# Fitting a nanobody to a Nostoc DUF4352 protein

A surface that mixes oily and charged side chains poses an awkward chemical problem. A binder gains by shielding hydrophobic groups from water, but pays for any charge it buries without a partner. The site considered here, a set of strands and loops on a DUF4352 domain-containing protein from Nostoc, is such a surface.

Target sequence: MAKVYLNDIKCIDEQDPRGSDNNDEIYYLVESGSKKNTVSNSFDAGEILFPDKLLENDPATKADPLFFTLWEDDPGSSGDDKFKSIRQTLGSDPGTIKDGGIFFDGTTGYFEFRFSGNGGEYELGFSVR

Starting nanobody (VHH): DVQLVESGGGLVQPGGSLRLSCAASGFTFSDYPMSWFRQAPGKEREFIGAISKTLGITYYAVSEKGRFTISRDNSKNTLYLQMNSLRPEDTAVYYCAAIDADQAVTREGNYIYWGQGTLVTVSS

Structure prediction before any mutation:
Amino acid sequence: MAKVYLNDIKCIDEQDPRGSDNNDEIYYLVESGSKKNTVSNSFDAGEILFPDKLLENDPATKADPLFFTLWEDDPGSSGDDKFKSIRQTLGSDPGTIKDGGIFFDGTTGYFEFRFSGNGGEYELGFSVR
Amino acid sequence: DVQLVESGGGLVQPGGSLRLSCAASGFTFSDYPMSWFRQAPGKEREFIGAISKTLGITYYAVSEKGRFTISRDNSKNTLYLQMNSLRPEDTAVYYCAAIDADQAVTREGNYIYWGQGTLVTVSS
Repeated sequence: MAKVYLNDIKCIDEQDPRGSDNNDEIYYLVESGSKKNTVSNSFDAGEILFPDKLLENDPATKADPLFFTLWEDDPGSSGDDKFKSIRQTLGSDPGTIKDGGIFFDGTTGYFEFRFSGNGGEYELGFSVR
Repeated sequence: DVQLVESGGGLVQPGGSLRLSCAASGFTFSDYPMSWFRQAPGKEREFIGAISKTLGITYYAVSEKGRFTISRDNSKNTLYLQMNSLRPEDTAVYYCAAIDADQAVTREGNYIYWGQGTLVTVSS
């Protein structure tokens, strides 16, 4: 019964592509319409967190996969931006990268994905167990 | 009462190895990421590395260059630091510390529980 956890988050690059305002908030959504889950509103390059946070009580399965997206809340712009540039950096079988996010189908393991764009670059580690 | 108690320090020759332990009590050890810090005489306390609470995912300060390995055994409420290829500049008091899971591990001020420290001396 494989549940998906956000295990660790590492800030790689904190560039701001549109200005000098560095108060952007990074958050994630699980499924559509889920509550914002704040990751950081001040996260320097090289910093890491180990939230080890269960993303959903129900297991992810091939028939009912868990969808994860990462976002930037830029108070200086007219809306929040989804990180769309996603690359898997660790794991034997990739999660499905589609629609600007990751679909977890319950395949167990530890997987890392690099999210970039919107003036930042983050590496997120997931455990499915 | 929360306690973190480091042990395993002592005198070791350059090039040698040493394994430190940190015994935890008074809290649910498996709920906390853990870290090692050290403080050399006359220097500020320095982050060595951190380990996540359940999977044991580790992160190390670049200065360690692969000589140190952090591990934990949640069934024994114990954190470990394996130090290899020791040098005189590794002489320091070594501290273990616990942090809430949603805090950046590289910031010393984010740590809520600290041990008393154990002295490691690397000298011929």

All structures and binding effects here come from computation, not measurement. Numbering runs sequentially along each chain rather than following an antibody scheme, and residues belong to the nanobody unless marked as the target's. Each variant is built on, and compared with, the best design so far, called the parent sequence.

1. Taken alone, A104L is predicted to tighten binding to the target. The starting design has no reliable bound pose, whereas L104, in CDR3, rests against target F43, E47 and L49. Leucine plausibly reaches nonpolar surface that alanine's methyl group cannot. This variant becomes the parent sequence.

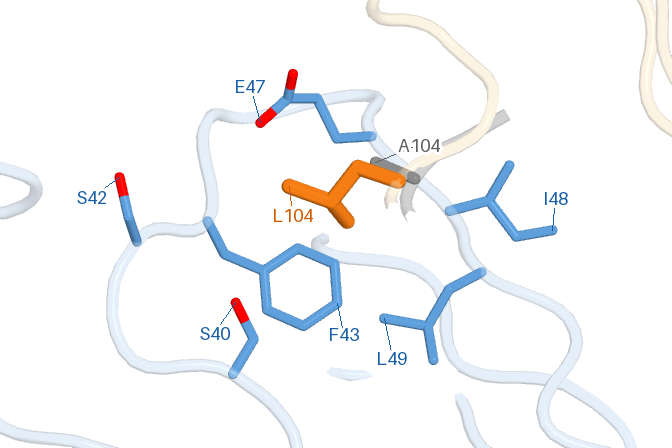
A104L, with the old side chain in gray, the new one in orange, and target residues including F43, E47 and L49 in blue. Each close-up shows one of several predicted models, with close polar atoms joined by dashes; the text follows the consensus of the predictions, so the two can differ.

2. With L55I and Q103Y, the predicted interface is far worse. In the parent sequence, L55 in CDR2 lies against target N7, and Q103 in CDR3 only grazes target I48 and L49. The variant has no dependable pose, so neither isoleucine's different branching nor tyrosine's bulk can be singled out.

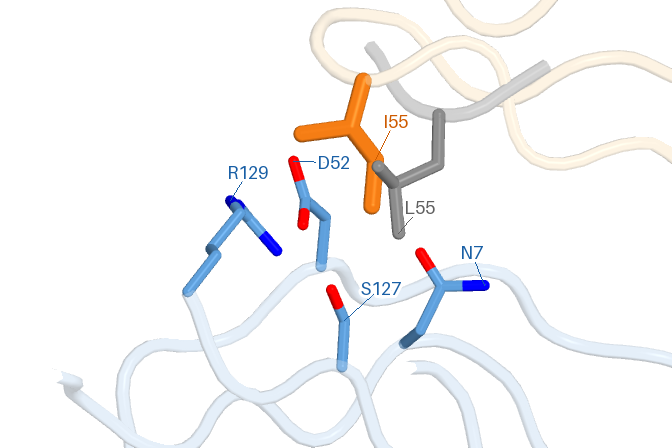
L55I beside target N7, D52, S127 and R129.

3. For L55F with V105D, the modelled strength of binding shrinks sharply, and no convincing pose remains. V105 normally forms a backbone-to-backbone hydrogen bond with target I48 and nestles against target I48 and F50. Aspartate would bring a charge to that oily patch, a likely cost, although the larger ring at 55 may also matter.

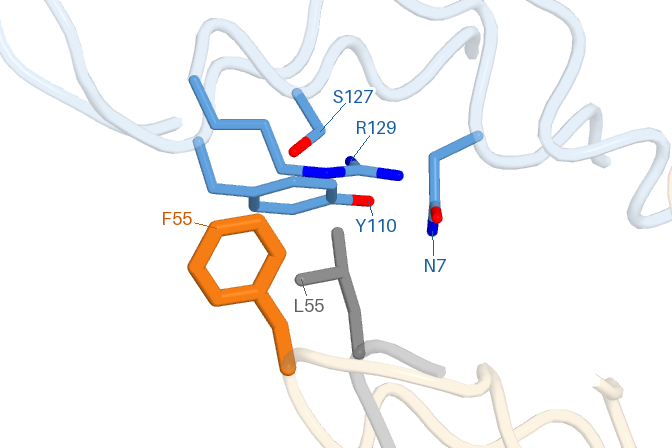
L55F with target N7, Y110, S127 and R129.

4. The T54S variant is expected to bind about as tightly as the parent sequence. Threonine and serine both hydrogen-bond to target D52 from this CDR2 position, suggesting that threonine's methyl group is dispensable. L104 adds a contact with target I48, but the replacement is not kept.

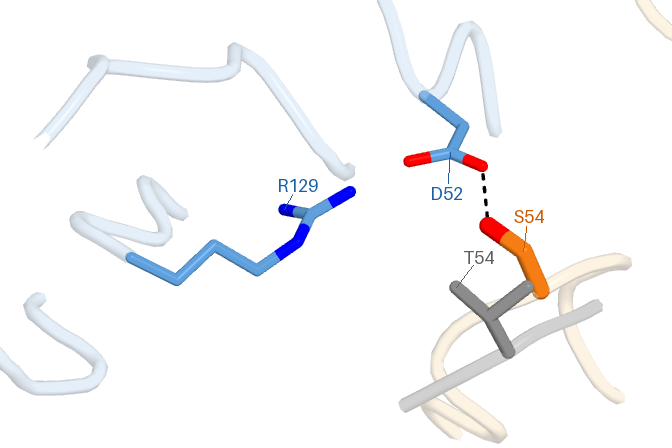
T54S near target D52 and R129.

5. The interface for P33I with T54V is predicted to be worse, and its pose is uncertain. Valine resembles threonine in shape but lacks the hydroxyl to bond with target D52. Meanwhile, CDR1 gives up a proline that sits against target F50. Either loss could be responsible.

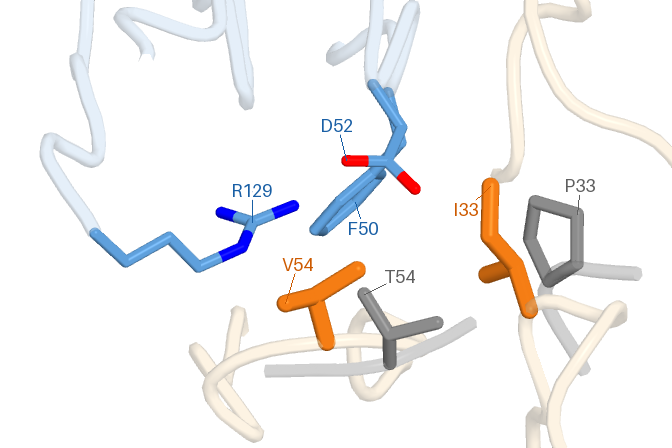
T54V and P33I with target F50, D52 and R129.

6. For Q103E, the computed strength of binding stays about level. Glutamate, like glutamine, merely brushes target I48 and L49, so its charge probably remains in water. The parent sequence is unchanged.

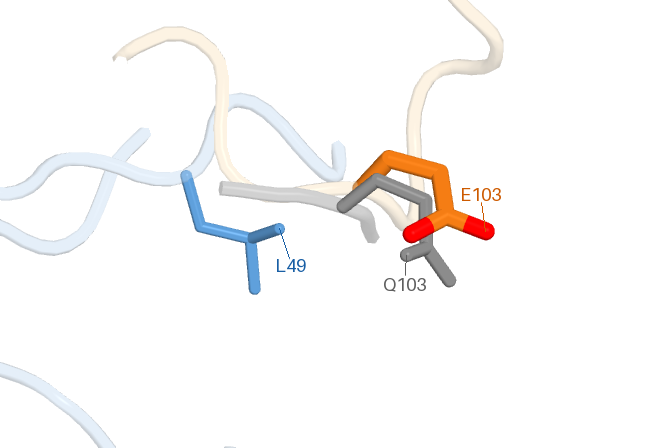
Q103E beside target L49.

7. The variant with T54S and I57L is predicted to bind the target more tightly than the parent sequence. S54 keeps the hydrogen bond to target D52 and also packs against it, while L57 in CDR2 meets target Y110 as isoleucine does. Since T54S alone is neutral, the gain probably reflects leucine's shape or the combination. Both replacements carry forward.

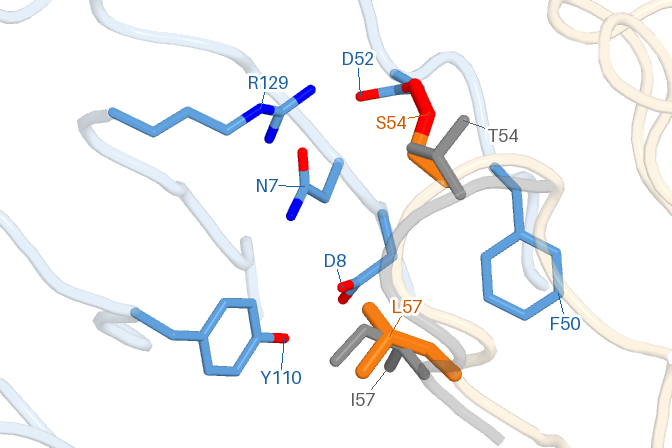
I57L and T54S with target residues including D52 and Y110.

8. With L57F and Q103F, the modelled interface is much worse, with no trustworthy pose. A rigid ring may fit poorly where leucine meets target Y110, or may crowd the light contact at 103. Both variants with an aromatic at 103 fare badly, but each carries a second replacement.

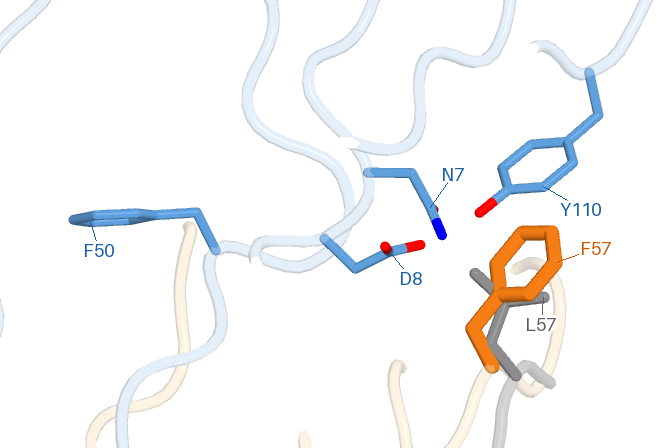
L57F among target N7, D8, F50 and Y110.

9. For L55K with L104I, predicted binding weakens greatly, and no clear pose emerges. In the current parent sequence, L55 touches target Y110, and L104 spans target F43, E47, I48 and L49. Lysine adds charge to one hydrophobic contact while isoleucine reshapes the other, and their effects cannot be separated.

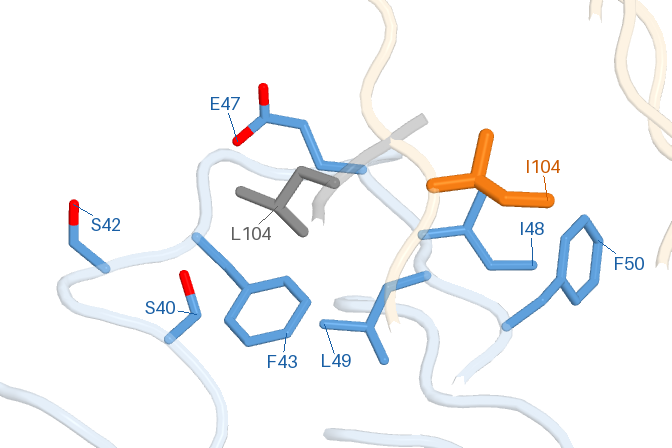
L104I laid onto the parent's pose, with target residues including F43, E47, I48 and L49.

10. The variant carrying I51F and L57D is expected to bind far less tightly, and it cannot be placed reliably. I51 in CDR2 hardly reaches target F50, so a bulkier residue there might disturb the nanobody itself. Aspartate at 57 also offers target Y110 little of the nonpolar surface that leucine provides.

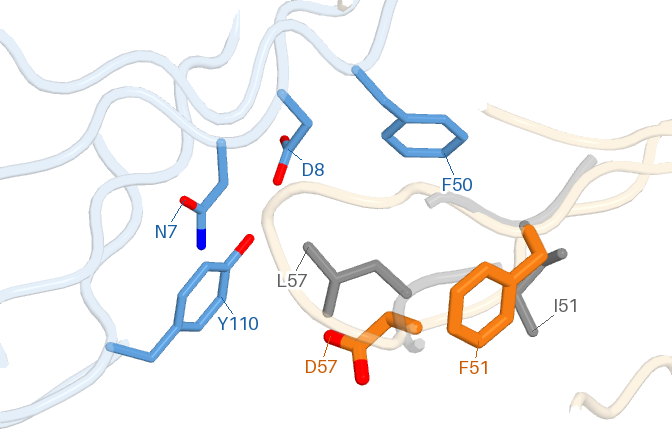
L57D and I51F laid onto the parent's pose, with target N7, D8, F50 and Y110.

11. The interface for R107Y is expected to be far worse. R107 in CDR3 lies along target E47, forms a salt bridge with it, and hydrogen-bonds to the backbone of target S42. With tyrosine, no credible pose is found. This single replacement points to a need for arginine's positive charge, its reach or both.

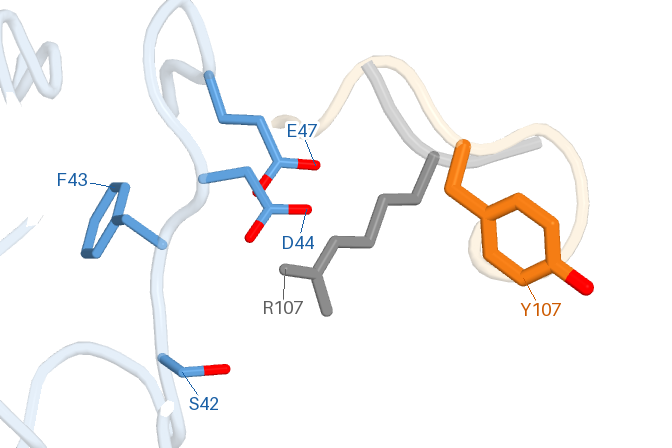
R107Y laid onto the parent's pose, with target S42, F43, D44 and E47.

12. For A101G with L104T, the predicted strength of binding roughly persists. Glycine loosens CDR3's contact with target P51, and T104 retains target F43 and E47 but lets go of I48 and L49. R107 trades its hydrogen bond to target S42 for a salt bridge with target D44, which may compensate. Neither replacement is kept.

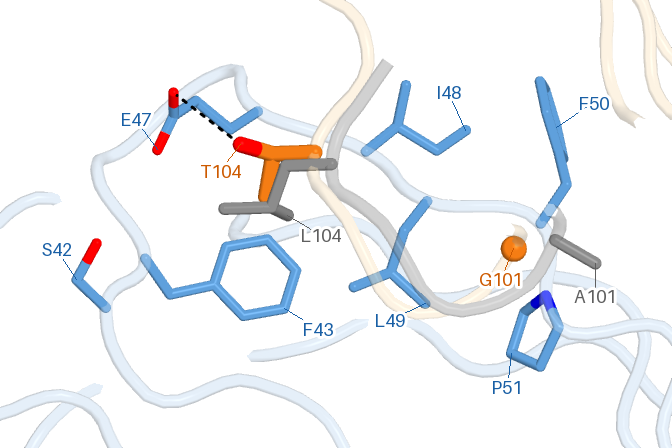
L104T and A101G with target residues including F43, E47, L49 and P51.

13. Taken together, A50P and G109E are predicted to tighten binding. A50 in CDR2 scarcely reaches target F50, whereas proline's ring settles against it. Y59 also gains contact with that phenylalanine and swaps a hydrogen bond to the backbone of target G46 for one to target D8. T106 picks up target I48, while A101 loses target P51. Position 109 in CDR3 makes no lasting contact before or after, so proline is the likelier cause, though it is not tested alone. Both replacements join the parent sequence.

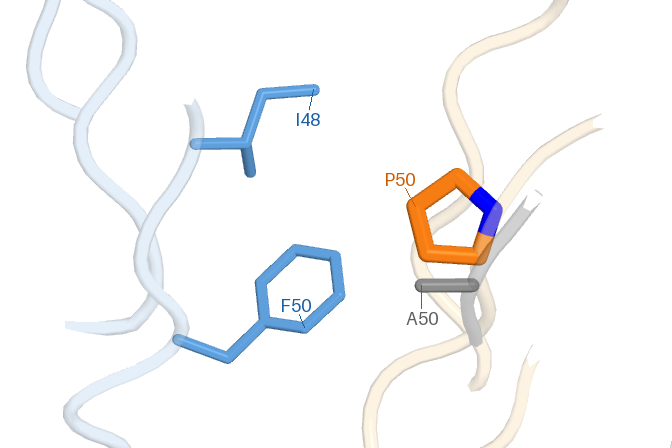
A50P beside target I48 and F50.

14. With L55P and Y59D, the computed interface is worse. L55 rests on target N7, while Y59 hydrogen-bonds to target D8 and packs against target D8, K10, I48 and F50. Neither new residue holds a steady contact, and L57 loses target D8. Aspartate is probably too short and too negative to stand in for tyrosine. A new salt bridge from K53 to target D52 does not make up the difference.

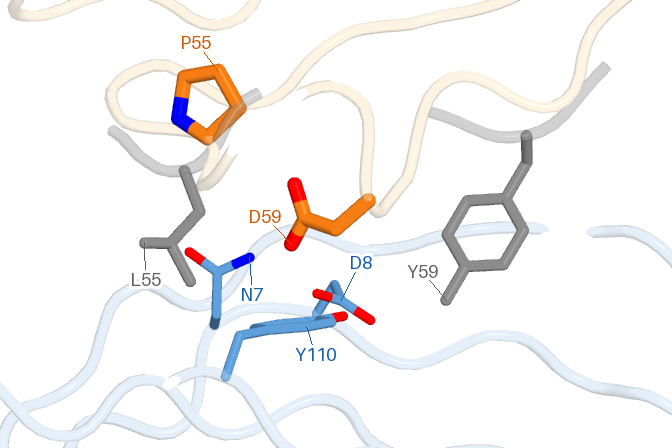
Y59D and L55P, with the parent laid onto the variant's pose, near target N7, D8 and Y110.

15. For L55E with L57N, the expected strength of binding shrinks. E55 loses target N7, N57 keeps target Y110 but not D8, and Y59 slips off target I48. K53 again pairs with target D52 without rescuing the variant. This stretch of CDR2 seems to prefer nonpolar side chains, even against polar neighbors.

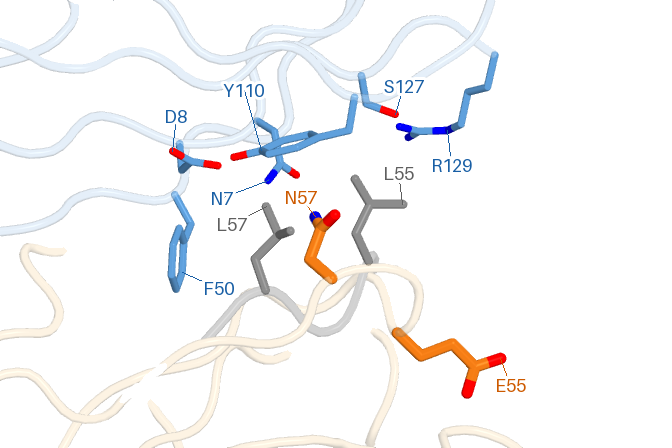
L57N and L55E with target residues including N7, D8 and Y110.

16. The variant with K53M and D102T is predicted to bind more tightly than the parent sequence. In CDR2, methionine leans on target D52 as lysine does. In CDR3, T102 skims target N41 as well as L49, which aspartate also brushes. These small shifts explain little, so the benefit may be indirect: S54 regains a hydrogen bond to target D52, L55 adds target Y110, and L104 adds target N41. Both replacements are kept.

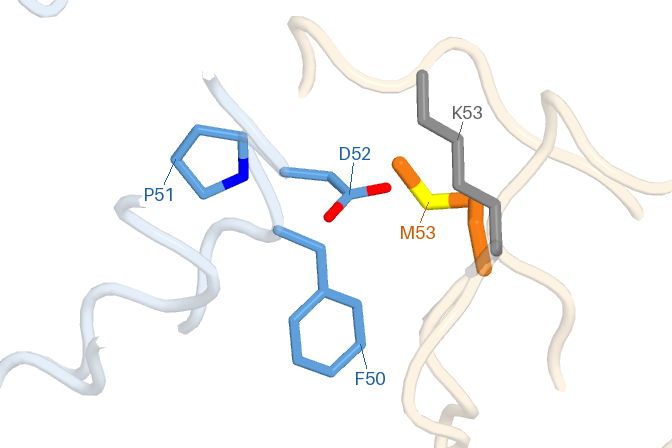
K53M with target F50, P51 and D52.

That variant is the best overall, combining A50P, K53M, T54S, I57L, D102T, A104L and G109E. It is predicted to bind far better than the starting design, although confidence in its modelled interface is only moderate.

Final sequence: DVQLVESGGGLVQPGGSLRLSCAASGFTFSDYPMSWFRQAPGKEREFIGPISMSLGLTYYAVSEKGRFTISRDNSKNTLYLQMNSLRPEDTAVYYCAAIDATQLVTREENYIYWGQGTLVTVSS

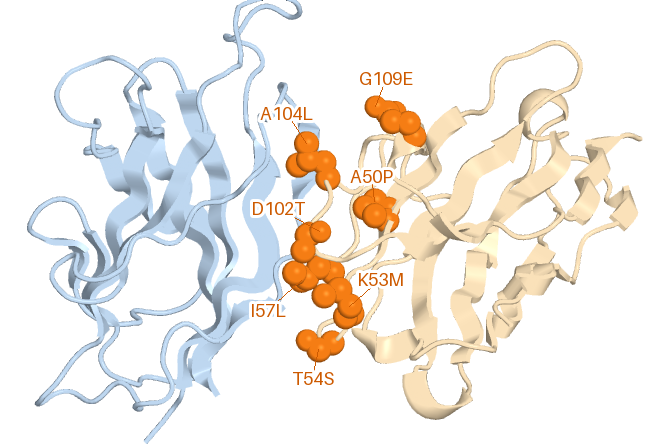
The final complex, with the target in pale blue, the nanobody in pale orange, and side chains that differ from the start as orange spheres.

The predictions favor a binder that covers target I48 and F50 with mostly nonpolar groups. P33, P50, S52, Y59 and V105 gather around the phenylalanine, and V105 also pairs its backbone with the target strand. Leucine suits position 104, against target F43 and L49, though threonine is tolerated alongside A101G. Leucines at 55 and 57 cover target N7, D8 and Y110.

Around this patch, the models favor specific polar partners: arginine at 107 for target E47, a small hydroxyl side chain at 54 for target D52, and tyrosine at 59 for target D8. The clearest thing to avoid is trading R107 for tyrosine. Paired replacements also argue, less directly, against charges at 55, 57, 59 and 105, and against aromatic rings at 51, 55, 57 and 103.